The target was a UPF0231 family protein from Vibrio.

Target sequence: MDFEFTKNIFLGGYKATFPMEHLLMGRLLEDELAQDRTKIEQILAIAEQAKLQSIDELIWHGIELTVVFQDYEVQVTENAVYQEIETDLGEDLSLYDGESYASCGLEDFVELITKWREFIKQ

Starting nanobody, numbered sequentially along the chain: EVQLVESGGGLVQPGGSLRLSCAASGFLFTFNYVSWVRQAPGKGLEWIGRIYNDGSTDYNPSLKSLVTISRDNSKNTLYLQMNSLRAEDTATYYCARRTLLRRSRIYWGQGTTVTVSS

Predicted structure:
Amino acid sequence: MDFEFTKNIFLGGYKATFPMEHLLMGRLLEDELAQDRTKIEQILAIAEQAKLQSIDELIWHGIELTVVFQDYEVQVTENAVYQEIETDLGEDLSLYDGESYASCGLEDFVELITKWREFIKQ
Amino acid sequence: EVQLVESGGGLVQPGGSLRLSCAASGFLFTFNYVSWVRQAPGKGLEWIGRIYNDGSTDYNPSLKSLVTISRDNSKNTLYLQMNSLRAEDTATYYCARRTLLRRSRIYWGQGTTVTVSS
Repeated sequence: MDFEFTKNIFLGGYKATFPMEHLLMGRLLEDELAQDRTKIEQILAIAEQAKLQSIDELIWHGIELTVVFQDYEVQVTENAVYQEIETDLGEDLSLYDGESYASCGLEDFVELITKWREFIKQ
Repeated sequence: EVQLVESGGGLVQPGGSLRLSCAASGFLFTFNYVSWVRQAPGKGLEWIGRIYNDGSTDYNPSLKSLVTISRDNSKNTLYLQMNSLRAEDTATYYCARRTLLRRSRIYWGQGTTVTVSS
């Protein structure tokens, strides 16, 4: 998973740049976690639990994004997608491909969050 | 095996209050959201609301003033508090869990019936 972290020296903000298929990973880092150490440690703790209980689904719910863990995979999706699903109560649904979600392996996700945590300390 | 078991339904007078419970098992309740849904006789399903694992809630705007959803993670239990009940609130009430990874599936309880009548 290709990414680049940058720091805005003048404004003090942090940016995470990803290719198209992983844009939501960048939004998770910049907008949901940002520099909030409590949220960063919370999502890492859920990721550790997901290693131990890999067949179970675990969720981290953010303001605009939801992160789902299962089978050593991680999916980041906009909450608005799930709002549309709620209107279709009687059916099982597949999430559509493309820009509606980003996914990666659990190990890659933990590495990403850990690198972000270390990067924002600088 | 995912199981959701609703209880607390029954006959209640108009203007009354009722608290429904949903006992959950077979999944990590403390790491998931769960929803309440109802179906009035002869009507379609109506989403009431959901509560996330962090305790935050989303409600159907038309029902928001009438209901409160809560959870007790130590008991793996979901609650629906209903107040100022009306005849149109007569329905079977279900708790439901929707999975979110890849294929979204809904697991339903058996339902508990609430009848609002004099």

All structures and outcomes described here were computed predictions, not measurements.

## Variant 1

F31M in CDR1 and R102Y in CDR3 ranked worse than the starting nanobody. Met31 preserved the phenylalanine's contacts with target Ile46, Gln49, Leu58 and Ile59. Tyr102 kept its backbone hydrogen bonds and leaned on target Leu95, but lost the salt bridge to Glu73, a plausible cost at this acidic site.

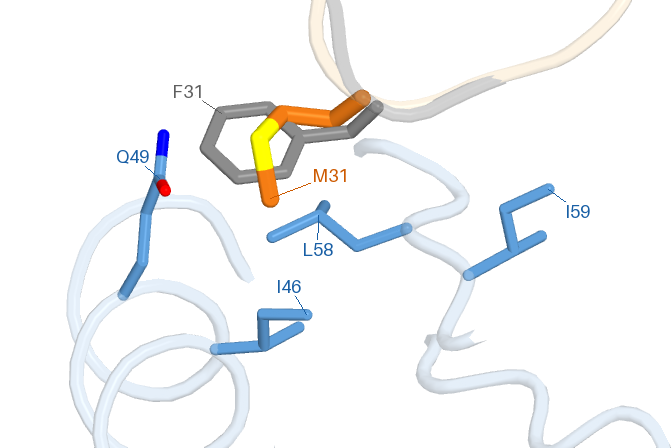
F31M (old side chain gray, new orange) is shown with target Ile46, Gln49, Leu58 and Ile59 (blue). Each close-up shows one of several predicted models, with close polar atoms joined by dashes; the text goes by what most predictions agree on, which may be fewer bonds.

## Variant 2

F31Y and S35H in CDR1, with L101R in CDR3, came out ahead of the starting design in the prediction and were carried forward. Where leucine had rested against target Val68, Gln70 and Gln75, Arg101 formed salt bridges with Asp71 and Glu73 and hydrogen-bonded to the Gln70 backbone. Tyr31 retained the earlier contacts, and His35 made no lasting ones. Charge pairing was a likely contributor, although it was not tested alone.

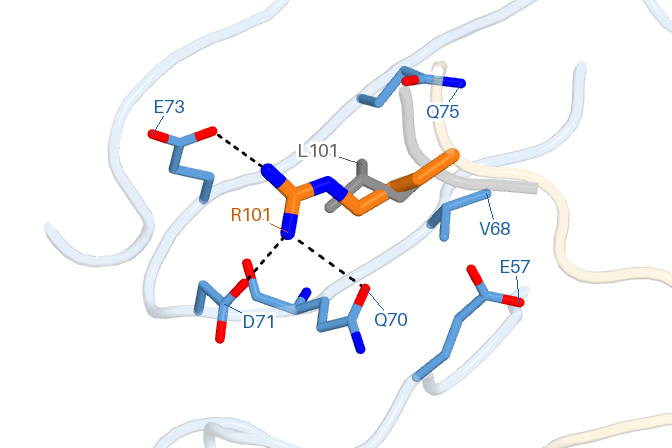
L101R is shown with target Val68, Gln70, Asp71 and Glu73.

## Variant 3

Combining N32H in CDR1 with L100P and R102D in CDR3 ranked far worse than the best design so far. No reliable complex was modelled. Leu100 had contacted target Ile59, Val68 and Tyr82 and made backbone hydrogen bonds, which proline, lacking an amide hydrogen, may have disrupted. Asp102 also brought negative charge toward an acidic surface.

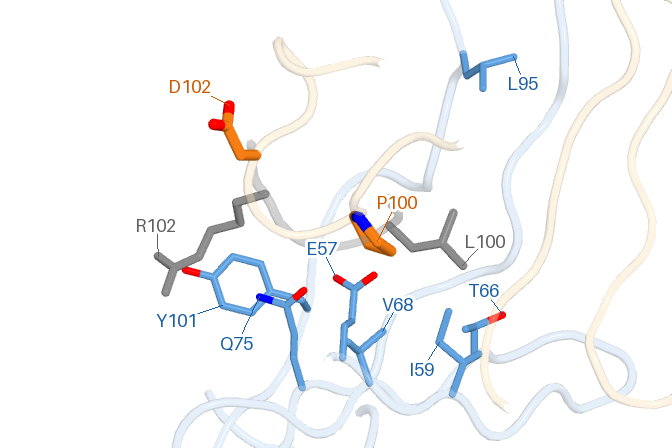
L100P and R102D appear with target Glu57, Ile59, Val68 and Gln75.

## Variant 4

Y33W in CDR1 and D54N in CDR2 were computed to be favorable, and both were kept. Tyr33 had touched only target Ile59, whereas the larger tryptophan ring also reached His61, Thr66 and Tyr82. Asn54 had less contact with His61 than the aspartate did, suggesting that broader aromatic packing helped, though the two effects were not separated.

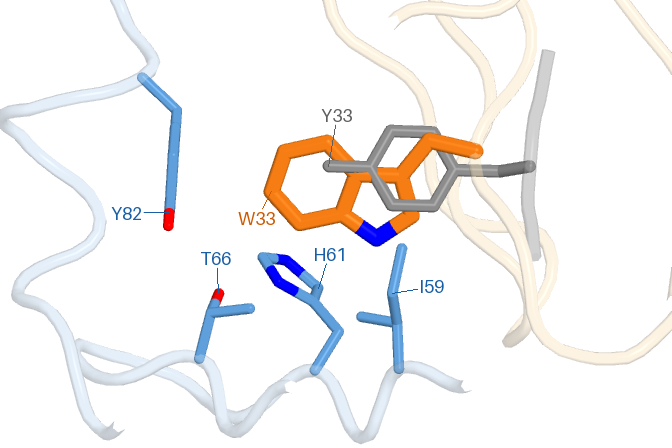
Y33W is shown with target Ile59, His61, Thr66 and Tyr82.

## Variant 5

The variant carrying W33G in CDR1 and T99R and L100E in CDR3 severely underperformed in silico, and its binding mode was uncertain. Binder Trp33 and Leu100 had both covered target Ile59 and Tyr82. Removing one side chain and charging the other probably dismantled this hydrophobic cluster.

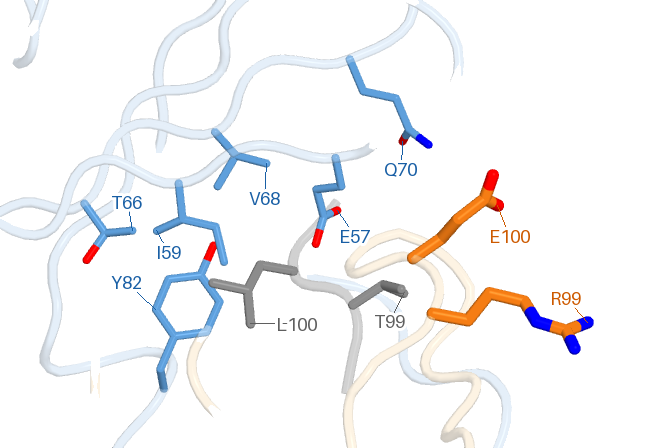
L100E and T99R are overlaid on the earlier design's pose, with target Glu57, Ile59, Val68 and Tyr82.

## Variant 6

L28F and N32T in CDR1, together with R50F in CDR2, came out far behind in the prediction. Phe28 added contact with target Gln49, but Thr32 lost the hydrogen bond to the Glu57 backbone. Phe50 lay against target Glu86 instead of bonding to the Tyr82 backbone, and binder Asp58 came close to Glu86. Lost hydrogen bonds and charge repulsion may have outweighed the added packing.

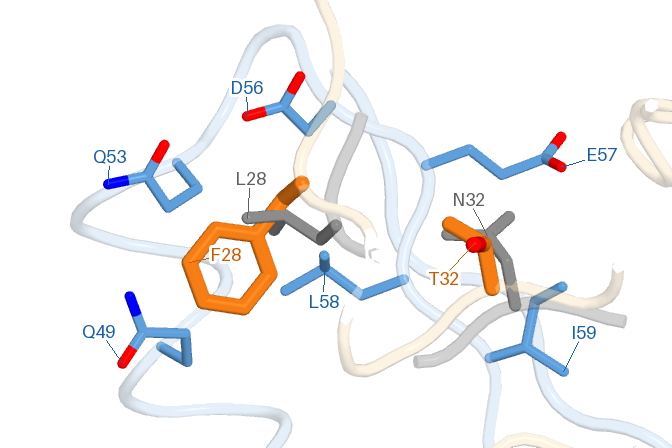
L28F and N32T appear with target Gln49, Gln53, Asp56, Glu57 and Leu58.

## Variant 7

N32R and the reversion H35S in CDR1, plus R105T in CDR3, ranked worse. Arg32 replaced a hydrogen bond to the backbone of target Glu57 with a salt bridge to its side chain, and also touched Ile59. Positions 35 and 105 had little or no target contact before or after. The contacts did not clearly explain the decline.

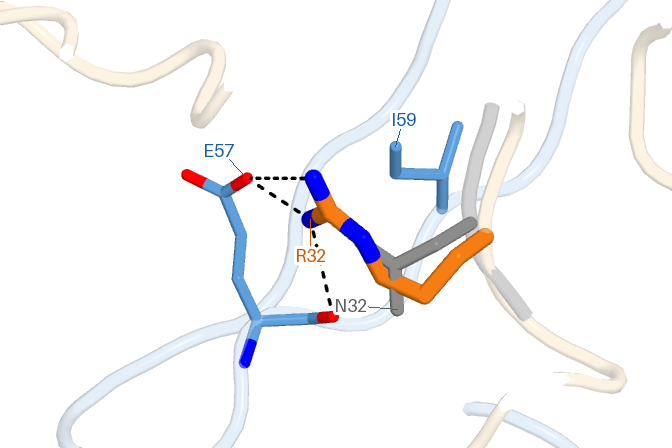
N32R is shown with target Glu57 and Ile59.

## Variant 8

R50S in CDR2 with T99Q in CDR3 was computed to be unfavorable. The short serine lost the arginine's hydrogen bond to the backbone of target Tyr82, and binder Arg98 lost its bond to the Asp88 backbone. Gln99 only grazed target Glu57 and Gln70, apparently offering little compensation.

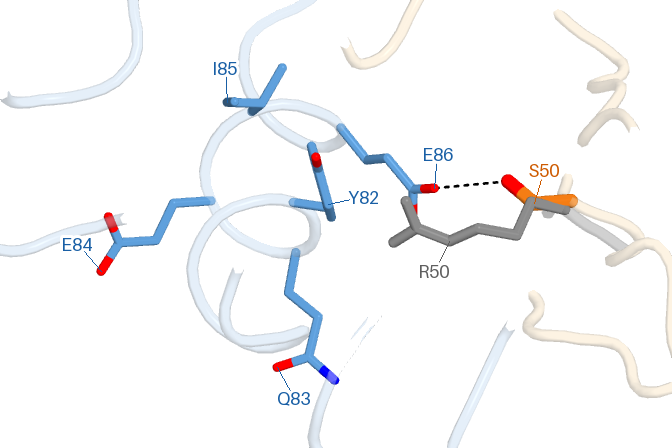
R50S is shown with target Tyr82 through Glu86.

## Variant 9

The CDR3 substitutions T99E, R101N and R103S ranked far worse. Asn101 hydrogen-bonded to target Gln70 and Gln75 but gave up the salt bridges to Asp71 and Glu73. The nanobody shifted, and its Arg102 paired with Asp71 instead. Removing two arginines while adding a glutamate near target Glu57 probably left the loop poorly matched to this acidic surface.

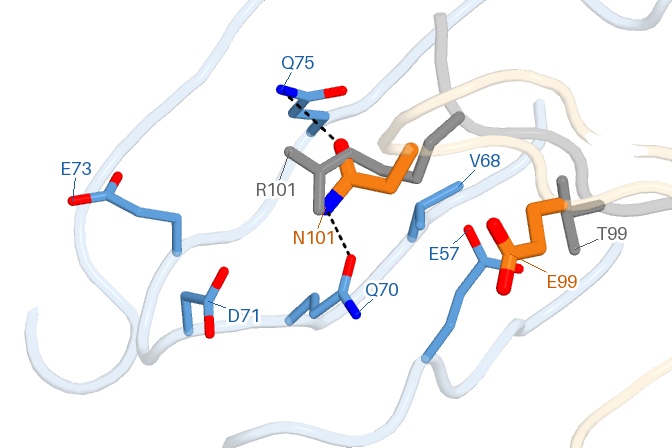
R101N and T99E appear with target Glu57, Gln70, Asp71, Glu73 and Gln75.

## Variant 10

N53D in CDR2, with R103P and S104Y in CDR3, outperformed the best design so far in silico, and all three were retained. Asn53 had bonded to the backbone of target Ile59; Asp53 lay along Ile59, Trp60 and His61 and bonded to the His61 backbone, as did binder Asn54. Pro103 made no persistent contact, and Tyr104 exchanged a backbone hydrogen bond with target Leu93 for packing. A closer CDR2 fit offered one explanation, but proline might also have helped by stiffening CDR3.

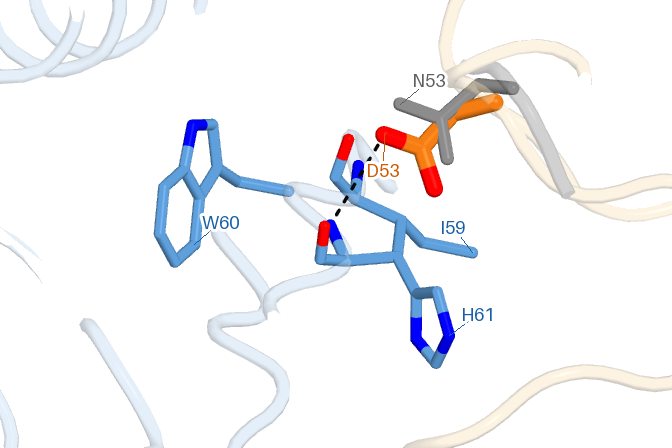
N53D is shown with target Ile59, Trp60 and His61.

## Variant 11

D53Y in CDR2, with L100N and I106L in CDR3, was computed to be strongly unfavorable. The nanobody could not be placed reliably. Binder Ile106 had been peripheral, so likelier causes were the loss of Asp53's fit against target His61 and the polar asparagine facing Ile59 and Val68.

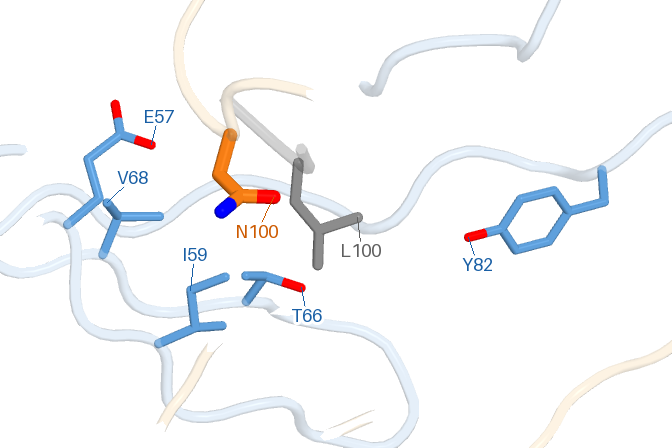
L100N is shown with target Glu57, Ile59, Val68 and Tyr82.

## Variant 12

Y52F and D53L in CDR2, plus L100I in CDR3, fell far behind in the prediction. Phe52 still met target His61, and Ile100 kept the leucine's packing partners while losing a backbone hydrogen bond to Tyr82. Leu53 left the target's Ile59–His61 strand for Gln42, and both CDR2 bonds to the His61 backbone disappeared, which may have been the larger cost.

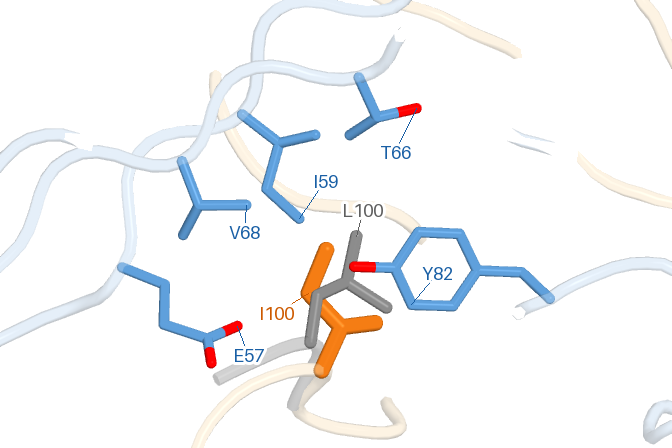
L100I appears with target Glu57, Ile59, Val68 and Tyr82.

## Variant 13

With Y52N and N54H in CDR2 and R102L in CDR3, the design ranked far worse. Asn52 lost contact with target His61, and His54 rested against that residue without bonding to its backbone. Leu102 touched target Asp97 and Tyr101 but could not reproduce the arginine's salt bridge to Asp97. Binder Tyr31 also lost packing, so the penalty may have been spread across all three loops.

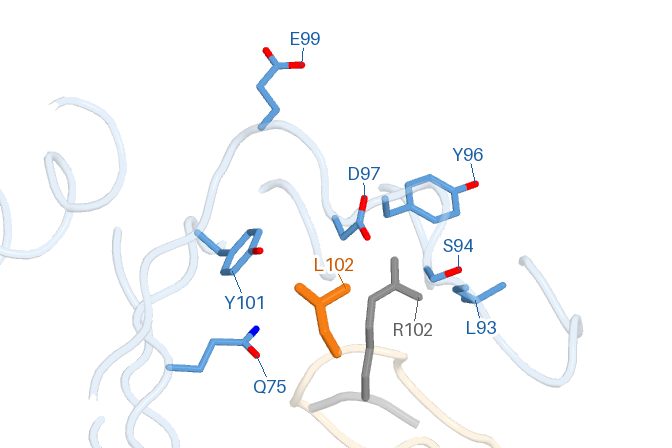
R102L is shown with target Gln75, Tyr96, Asp97 and Tyr101.

## Variant 14

Y31I in CDR1 and Y52N in CDR2 underperformed by a wide margin in silico. Tyr31 had nestled against target Ile46, Gln49 and Leu58 and made a backbone hydrogen bond with Ile59; isoleucine kept only glancing contacts. Asn52 again left target His61 uncovered. The smaller side chains seemed unable to fill the space of the two rings.

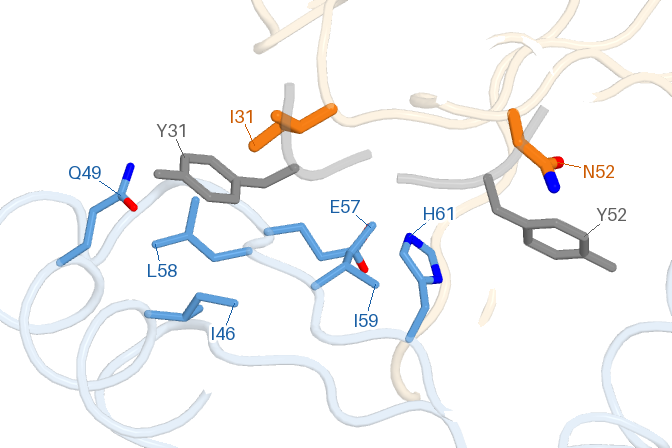
Y31I and Y52N appear with target Ile46, Gln49, Leu58, Ile59 and His61.

## Variant 15

The reversion N54D in CDR2, paired with T99G in CDR3, came out far behind in the prediction. Asp54 lost the bond to the backbone of target His61, and the nanobody moved, pulling its Leu28 away from Gln53, Asp56 and Leu58. Position 99 only brushed target Glu57 in either form. Repulsion between binder Asp53 and Asp54, or added flexibility from glycine, could have caused the shift.

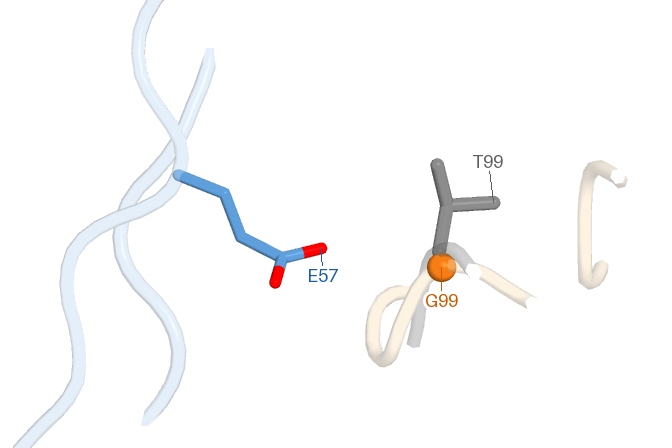
T99G is shown with target Glu57.

## Variant 16

R50Y in CDR2, with L100R and R102F in CDR3, was computed to be highly unfavorable. Tyr50 gained contact with target Glu86, while Phe102 traded the Asp97 salt bridge and Tyr96 backbone bond for packing. Arg100 retained the leucine's contacts, but holding a charge against target Ile59 and Val68 was probably costly.

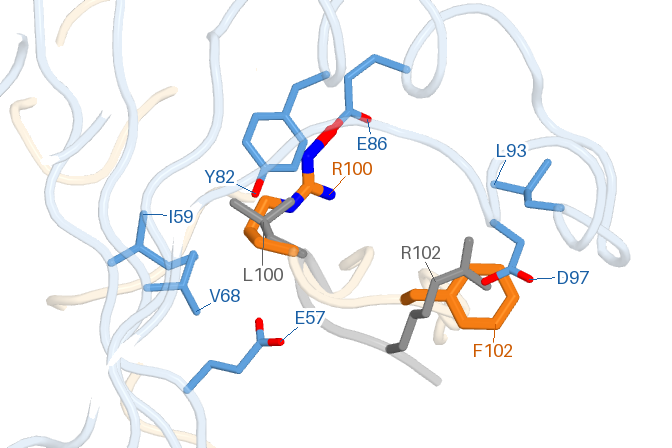
L100R and R102F appear with target Ile59, Val68, Tyr82 and Asp97.

## Variant 17

N32M and H35M in CDR1, combined with R101Y in CDR3, ranked far worse. Met32 lost the hydrogen bond to the backbone of target Glu57, while Met35 reached Leu89. Binder Tyr101 packed broadly and hydrogen-bonded to target Glu73, but the salt bridges to Asp71 and Glu73 were gone. Bonds to the target backbone at Ile59 and His61 also vanished, and the extra packing apparently did not offset these polar losses.

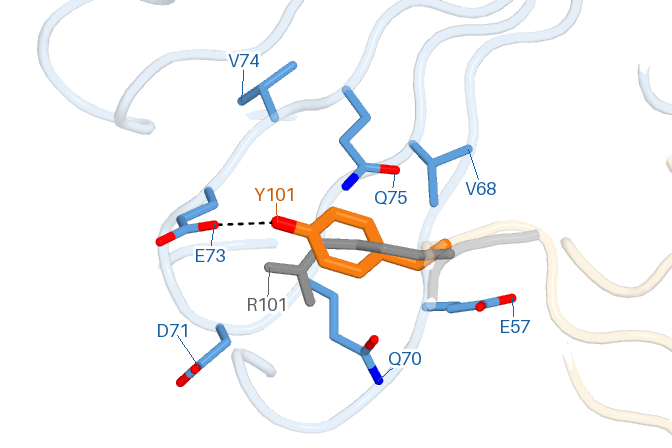
R101Y is shown with target Glu57, Gln70, Asp71 and Glu73.

## Variant 18

N32M in CDR1, R50Y in CDR2 and R97N in CDR3 greatly underperformed in silico. No dependable pose emerged, leaving the cause uncertain. Binder Asn32 had bonded to the backbone of target Glu57. Both arginines had made only marginal contacts, though their charge may have suited the acidic target.

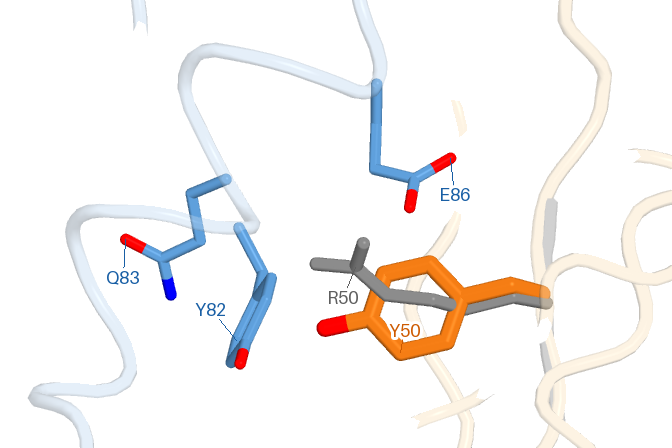
R50Y is overlaid on the earlier design's pose, with target Tyr82, Gln83 and Glu86.

## Final design and target preferences

Variant 10 was the best design overall. It carried F31Y, Y33W, S35H, N53D, D54N, L101R, R103P and S104Y, ranked far better than the starting nanobody, and had a confidently predicted interface.

Final sequence: EVQLVESGGGLVQPGGSLRLSCAASGFLFTYNWVHWVRQAPGKGLEWIGRIYDNGSTDYNPSLKSLVTISRDNSKNTLYLQMNSLRAEDTATYYCARRTLRRPYRIYWGQGTTVTVSS

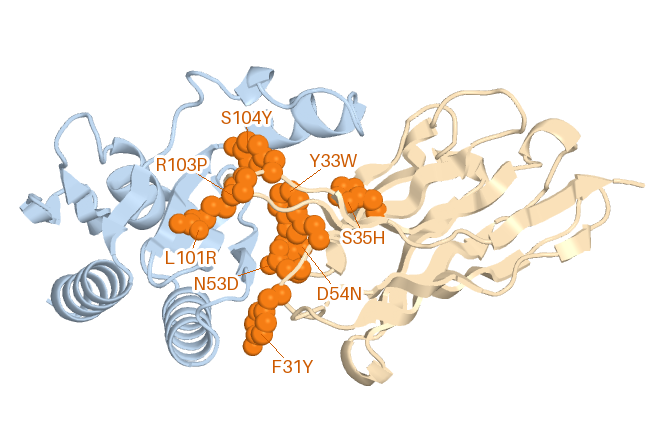
The final complex is shown with the target pale blue, the binder pale orange and side chains that differ from the start as orange spheres.

Because substitutions were always tested in groups, preferences at single positions remained inferences. The predictions favored a binder that covered the target's Leu58–His61 strand and its surroundings with nonpolar and aromatic side chains. Binder Leu28 and an aromatic residue at 31 met target Leu58, Trp33 spanned Ile59, His61, Thr66 and Tyr82, and Tyr52 lay on His61. Binder Leu100 sat against Ile59, Val68 and Tyr82, and every variant that replaced it ranked far worse.

Around this core, the predictions favored short polar side chains that bonded to the target backbone: Asn32 to Glu57, and Asp53 and Asn54 to His61. They also favored positive charge in CDR3, with Arg101 facing target Asp71 and Glu73, and Arg102 facing Asp97.

The changes to avoid, according to the predictions, were removing the rings at binder positions 31, 33 and 52, replacing Leu100, placing bulky residues at 32, 53 or 54, and giving up arginine at 50, 101 or 102. Variants that added acidic residues to CDR3 also fared poorly, as did several that gained packing at the expense of salt bridges or bonds to the target's Glu57–His61 backbone.